# Mutating a nanobody against a DUF5348 domain-containing protein

The target, a DUF5348 domain-containing protein: MINQHEGGLSPGVLRYNTHHHKLQLNGQLLTPEVWIEICVFHRWIPGQVQSDAAGWYLQTRNHIGIRLRAGLTARVYVAQSPSCQETPLP

The starting nanobody, numbered sequentially along its chain: QVQLQESGGGLVQPGGSLRLSCAASGSINSKLQVGWYRQAPGKQREPVAISQPHFFEGYAEPVKGRFTISRDNAQNKVYLQMNSLKPEDTAVYYCWLFEGSPFGQSWGQGTQVTVSS

Predicted starting complex, target first:
Amino acid sequence: MINQHEGGLSPGVLRYNTHHHKLQLNGQLLTPEVWIEICVFHRWIPGQVQSDAAGWYLQTRNHIGIRLRAGLTARVYVAQSPSCQETPLP
Amino acid sequence: QVQLQESGGGLVQPGGSLRLSCAASGSINSKLQVGWYRQAPGKQREPVAISQPHFFEGYAEPVKGRFTISRDNAQNKVYLQMNSLKPEDTAVYYCWLFEGSPFGQSWGQGTQVTVSS
């Protein structure tokens, strides 16, 4: 069953959902193949969410994987790559 | 590379509605992200609505609750239903298609939406 999940395009903070053993962004569970961006050194880095035996990572351009963890500032993928700042936790 | 062509723009009174359509020249399979962006005079182009299949359908705060993105993969079309239009919605609206690896993107030529008395 596909659920329609409406949300904002604003950045959020990745959180770990212990019940589903997945990361979530703005209340949406991340599953393999979804596209997000994470804020690293004031730049949005886009990539596709993936998993392996060690956990979750972001498959970026150039075949570089970046470990995903709770606390990272992230947003859904958008076509613009402006500079970013870490979003304070509410 | 997929070519995109928007239609449905025009002049409309505040409070009115428009439905934008975007025709793709090639197949838009169910995995592709689609979206609408807009650019008002003197401003940078900004995302309005983004749909990532099986994950997310998101809207910029100024349009949330008033605009709805949808798609018809069989007809290779993407839509933006715009209700309760306001003068600040005046902009050129662009259809956008994200093809994934290697981060390919396609943009339409844009359609003008003008909300004015």

Every structure and binding outcome here comes from computation, not measurement.

Round 1. Does mutating phenylalanine 103 to glycine, in the binder's CDR3 loop, impair binding? Prediction: No; binding is left intact. The ring rests against target Trp35, Pro46 and Arg61, while glycine makes no lasting contact, and binder Gln52 also stops packing against Trp35. The ring may therefore contribute less than its contacts suggest. The starting sequence remains the working design.

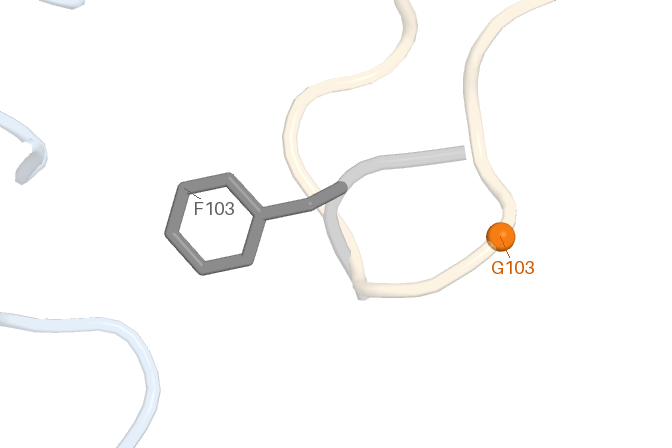
Phenylalanine 103 to glycine, with the old binder overlaid on the new pose; close-ups show old side chains gray, new ones orange and target residues blue, though none is near enough to draw here. Dashes in these pictures mark polar contacts in a single prediction; the text follows the consensus of the predictions, so the two can differ.

Round 2. Is changing binder phenylalanine 103 to tyrosine likely to hurt the interaction? Prediction: No, it probably stays the same. Although still aromatic, tyrosine does not keep the contacts with target Trp35, Pro46 and Arg61, and binder Glu57 loses its backbone hydrogen bond to target His5. Again the ring's packing seems dispensable. Phe103 stays.

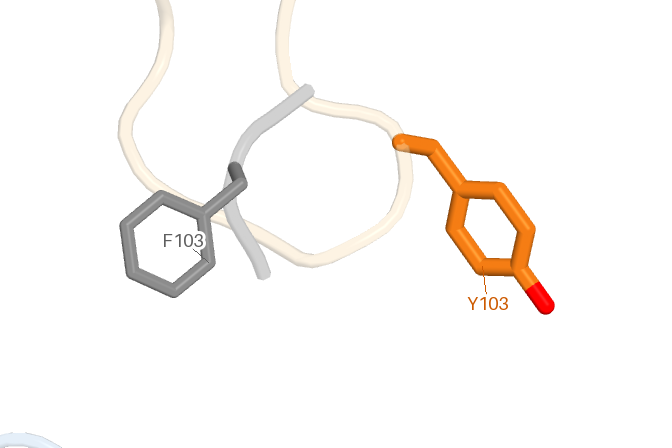
Phenylalanine 103 to tyrosine, with the old binder overlaid on the new pose and no target residue close enough to draw.

Round 3. Is isoleucine 50 to valine, in the binder's CDR2, harmful or helpful? Prediction: Neither, apparently. Both branched, nonpolar side chains lie against target Leu9, so this contact seems to tolerate one carbon fewer. The working design keeps Ile50.

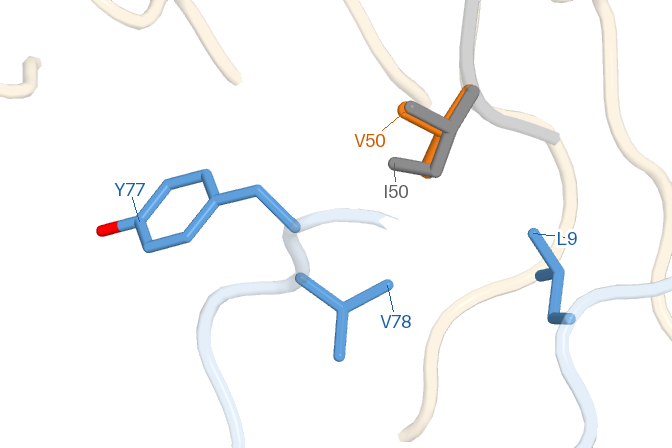
Isoleucine 50 to valine, with target Leu9, Tyr77 and Val78.

Round 4. Does glutamine 105 to valine, in the binder's CDR3, weaken binding? Prediction: No; binding is about the same. Glutamine only grazes target Tyr77 and Ala79, and valine grazes Tyr77 alone, suggesting a peripheral position. Elsewhere, binder Glu57 loses its backbone hydrogen bonds to target His5 and Gly7, and binder Phe103 leaves target Pro46, at no evident cost. The mutation is set aside.

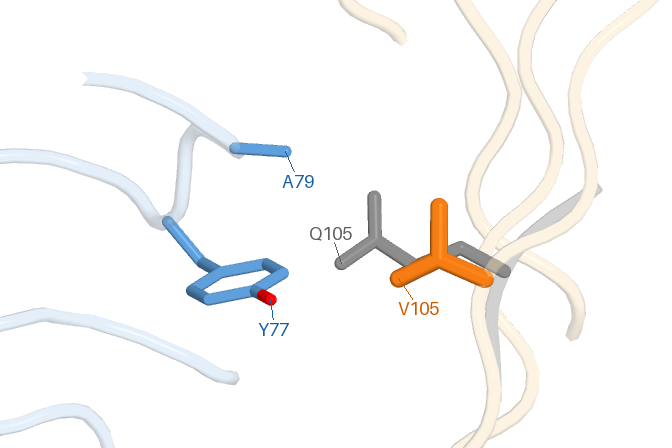
Glutamine 105 to valine, with target Tyr77 and Ala79.

Round 5. Could you say whether phenylalanine 98 to isoleucine, in the binder's CDR3, is likely to hurt the interaction? Prediction: No, it is probably unchanged. Isoleucine meets target Trp35 and Tyr77 as the ring does, so nonpolar bulk may suffice. Binder Gln33 and Pro102 gain contact with Trp35 as binder Phe103 loses it, and binder Lys31 forms a salt bridge with target Glu33. The rearrangement brings no net gain, and Phe98 stays.

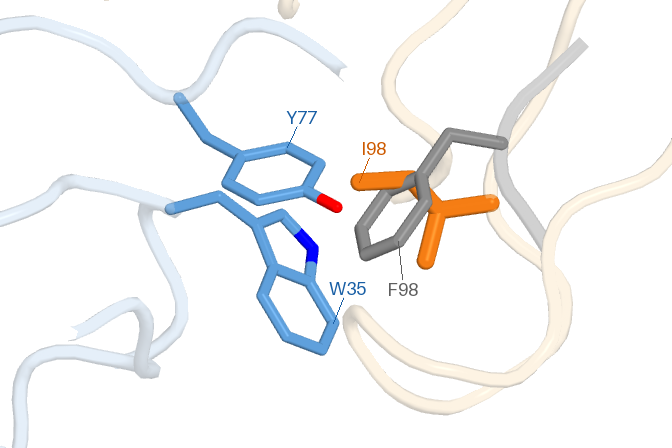
Phenylalanine 98 to isoleucine, with target Trp35 and Tyr77.

Round 6. Is glycine 100 to leucine, in the binder's CDR3, harmful or helpful? Prediction: Harmful, apparently. Leucine presses against target Trp35, which glycine hardly reaches, but binder Phe55 loses target Val76 and binder Phe103 loses target Pro46. A bulky nonpolar group replacing flexible glycine may disturb how the loop sits, though the contacts alone do not establish the cause. The mutation is dropped.

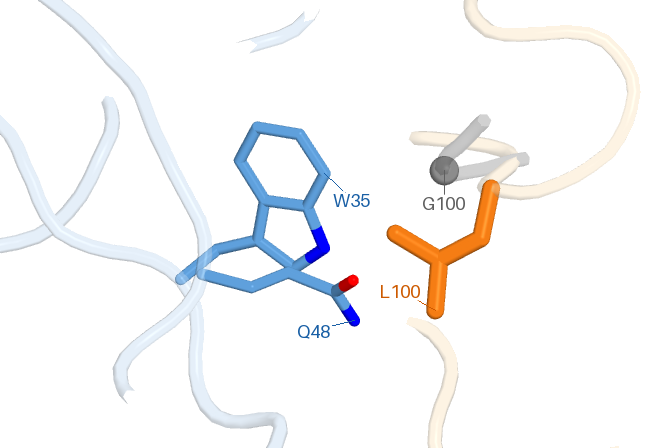
Glycine 100 to leucine, with target Trp35 and Gln48.

Round 7. Does phenylalanine 56 to tyrosine, in the binder's CDR2, impair binding? Prediction: No; binding holds steady. Both rings contact target Gln28 and Val76. Tyrosine, with its added hydroxyl, exchanges target Leu9 for Gly7 and hydrogen-bonds to the backbone of target Gly8. The polar gain may simply offset the lost nonpolar contact. Phe56 stays.

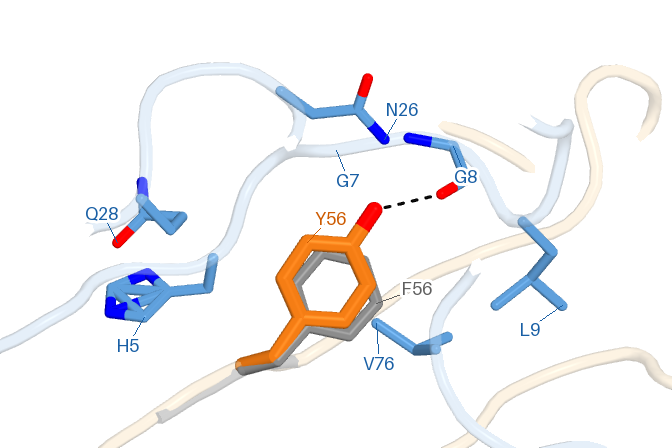
Phenylalanine 56 to tyrosine, with target residues including Gly7, Gly8, Leu9, Gln28 and Val76.

Round 8. Is glutamate 57 to isoleucine, in the binder's CDR2, likely to hurt the interaction? Prediction: No, it should actually help. Glutamate engages the target through backbone-to-backbone hydrogen bonds with His5 and Gly7. Isoleucine keeps both and adds packing against target Gln4 and Glu6. Its beta-branched shape plausibly suits this strand-like pairing, and removing a negative charge near target Glu6 may also help. Ile57 enters the working design.

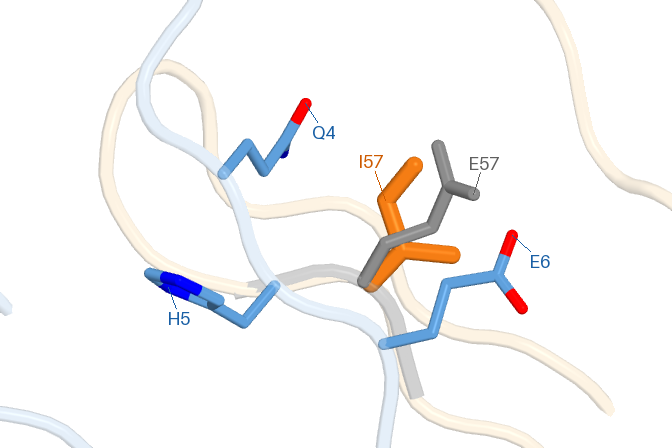
Glutamate 57 to isoleucine, with target Gln4, His5 and Glu6.

Round 9. Is binder glycine 100 to asparagine harmful or helpful? Prediction: Neither, apparently. A glancing contact with target Trp35 becomes a hydrogen bond, while binder Phe103 loses target Pro46. Leucine causes that same loss, so it is unlikely to explain round 6 by itself. Asparagine may be easier to accommodate because it is smaller and polar. Gly100 stays.

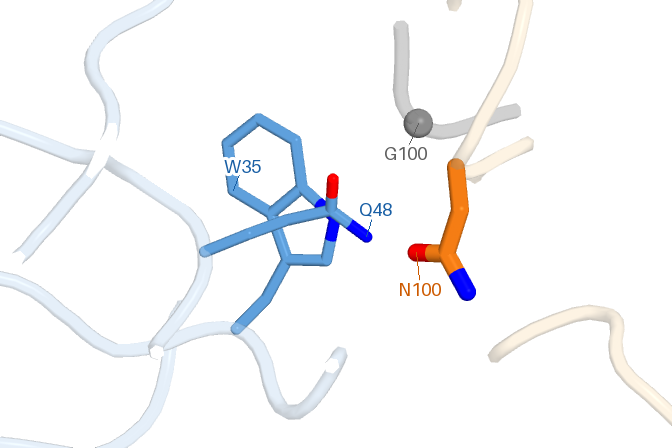
Glycine 100 to asparagine, with target Trp35 and Gln48.

Round 10. Does phenylalanine 55 to asparagine, in the binder's CDR2, impair binding? Prediction: No; binding is left much as it is. Phe55 sits against target Leu30, Val34, Ile36 and Val76 and shares a backbone hydrogen bond with target His5, whereas asparagine merely brushes target Gln28. Binder Lys31 and Gln33 pick up target Glu33 and Trp35, respectively, and binder Phe56 trades target Gly7 for Leu29. These shifts may compensate for the missing ring. The working design is unchanged.

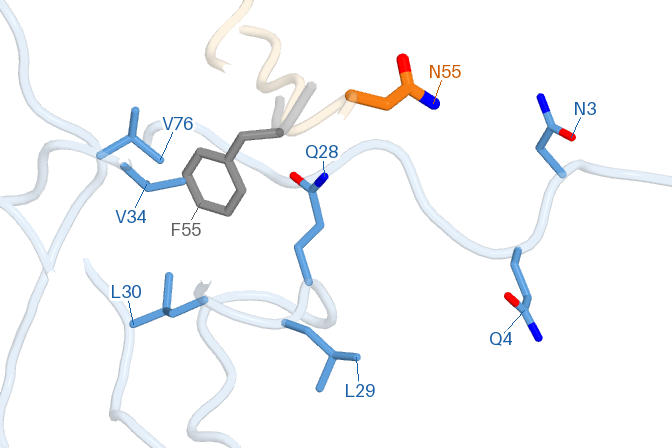
Phenylalanine 55 to asparagine, with target residues including Gln28, Leu30, Val34 and Val76.

Round 11. Would you expect binder phenylalanine 103 to leucine to hurt the interaction? Prediction: No, it probably stays the same. The smaller nonpolar side chain retains target Trp35 and Arg61 but gives up Pro46. That fits a position where even glycine is tolerated. The mutation is not kept.

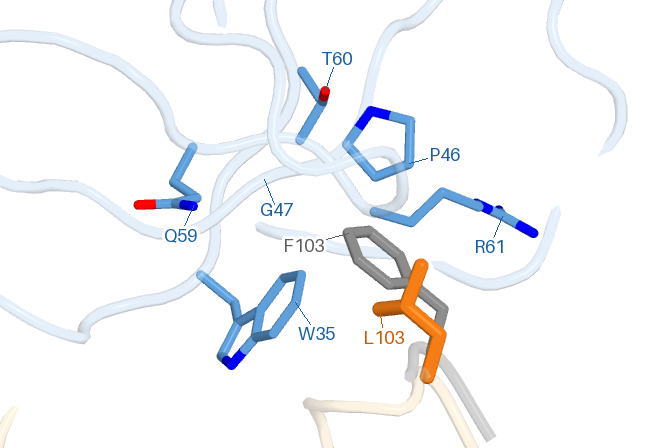
Phenylalanine 103 to leucine, with target residues including Trp35, Pro46 and Arg61.

Round 12. Is glycine 58 to asparagine, in the binder's CDR2, harmful or helpful? Prediction: Helpful, apparently. Glycine only skims target Gly7 and Leu9. Asparagine fits against both and against target Val76, and hydrogen-bonds to target Gln28 and the backbone of target Gly8. It seems to fill unused space while finding partners for its amide. Meanwhile, binder Phe56 takes over target Leu30 and Val34 from binder Phe55, which also leaves Val76, and binder Gln33 gains a hydrogen bond to the backbone of target Tyr77. Asn58 joins Ile57 in the working design.

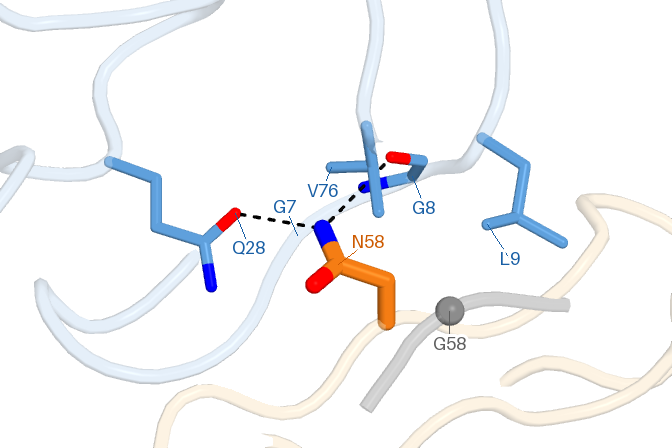
Glycine 58 to asparagine, with target Gly7, Gly8, Leu9, Gln28 and Val76.

Round 13. Does histidine 54 to serine, in the binder's CDR2, weaken binding? Prediction: No; binding is essentially unchanged. Histidine makes only faint contact with target His5, Thr31, Pro32 and Glu33, so there is probably little to lose when the shorter serine falls out of reach. Binder Phe103 also slips off target Pro46. His54 stays.

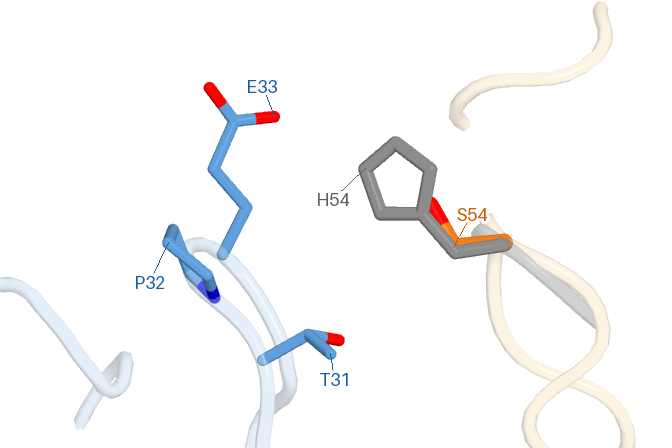
Histidine 54 to serine, with target Thr31, Pro32 and Glu33.

Round 14. Is glutamine 33 to proline, in the binder's CDR1, likely to hurt the interaction? Prediction: No, it should stay about level. Proline cannot donate glutamine's hydrogen bond to the backbone of target Tyr77 and instead leans on target Trp35. Binder Trp96 also loses target Ala79. The new packing may balance those losses, and Gln33 is retained.

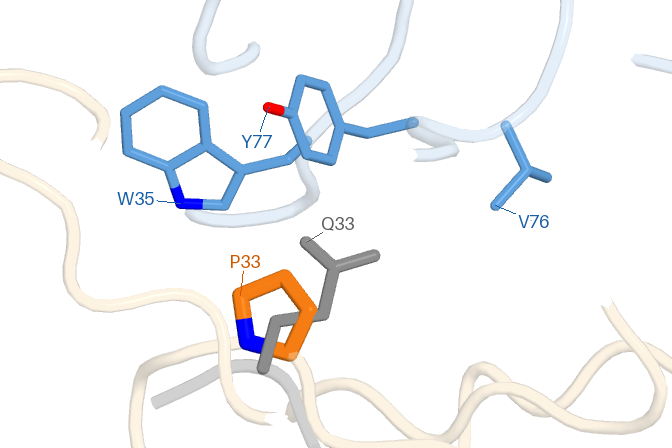
Glutamine 33 to proline, with target Trp35, Val76 and Tyr77.

Round 15. With Asn58 now in the binder, is its glycine 100 to asparagine mutation harmful or helpful? Prediction: Neither, apparently. This time glycine's slight contact with target Trp35 gives way to packing rather than a hydrogen bond. Binder Gln33 swaps its bond to target Tyr77 for contact with Trp35, and binder Phe103 loses target Pro46. Extra contact with Trp35 again brings no net benefit, and Gly100 stays.

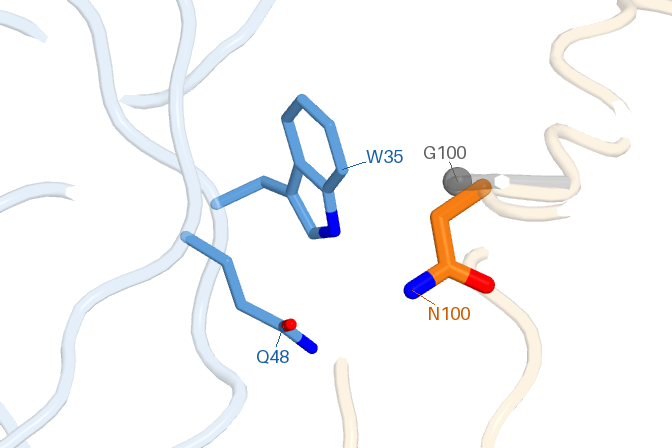
Glycine 100 to asparagine, shown beside target Trp35 and Gln48.

Round 16. Does binder phenylalanine 103 to valine impair binding? Prediction: No; binding is left intact. In the working design the ring touches target Trp35, Pro46, Thr60 and Arg61. The shorter valine reaches only Arg61, while binder Tyr59 gains contact with target Glu6. Side-chain size again appears to matter little here, and the mutation is set aside.

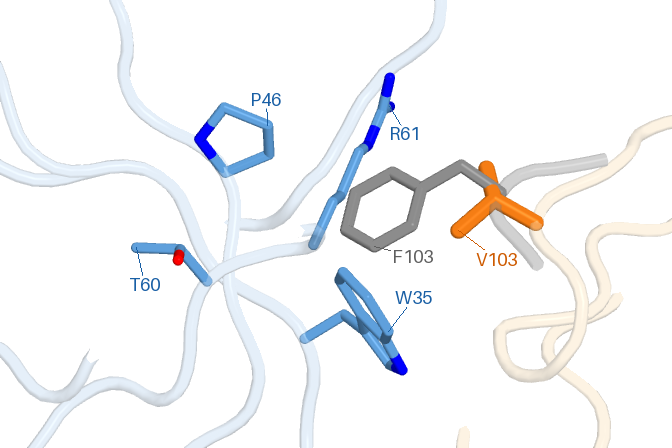
Phenylalanine 103 to valine, with target Trp35, Pro46, Thr60 and Arg61.

The best design overall carries two mutations, glutamate 57 to isoleucine and glycine 58 to asparagine. It is predicted to bind far better than the starting nanobody, though confidence in its modelled interface is moderate.

Its sequence: QVQLQESGGGLVQPGGSLRLSCAASGSINSKLQVGWYRQAPGKQREPVAISQPHFFINYAEPVKGRFTISRDNAQNKVYLQMNSLKPEDTAVYYCWLFEGSPFGQSWGQGTQVTVSS

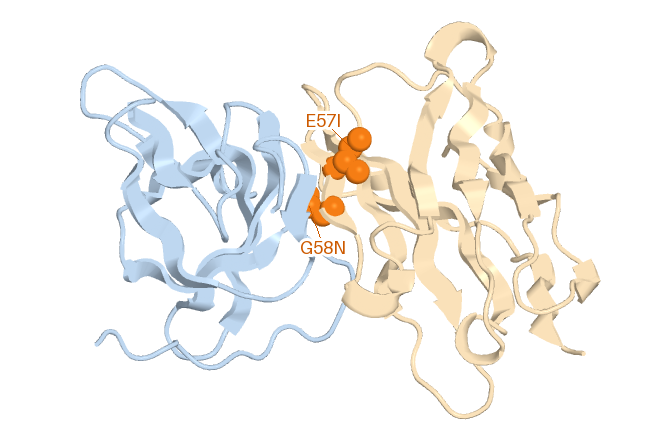
The whole final complex, with the target pale blue, the binder pale orange and the mutated side chains, Ile57 and Asn58, as orange spheres.

The predictions favor a binder whose CDR2 runs closely along target residues 5 to 9. Binder Ile57 pairs its backbone with target His5 and Gly7, and binder Tyr59 also pairs with Gly7. Isoleucine is preferred to glutamate at position 57, perhaps for its shape or lack of charge, since its packing against target Gln4 and Glu6 does not persist in the final model. Position 58 benefits from a compact amide that can both pack and hydrogen-bond. Nearby, the models accept isoleucine or valine at binder position 50 and phenylalanine or tyrosine at 56.

Across the rest of the interface, either phenylalanine or isoleucine at binder position 98 covers target Trp35 and Tyr77. Binder Tyr37, Trp96 and Trp107 gather around target Ala79, binder Pro47 meets target Leu9, Val78 and Gln80, and binder Gln52 bonds to the backbone of target Trp35. Those five binder positions are never mutated, so their preferences remain untested.

The predictions show no gain from the substitutions tried at binder positions 33, 54, 55, 103 and 105, and they disfavor leucine at 100, where glycine or asparagine is tolerated. They argue against adding contact with target Trp35 for its own sake, and for preserving the CDR2 backbone pairing while filling the space beside it with a side chain whose polar atoms find partners.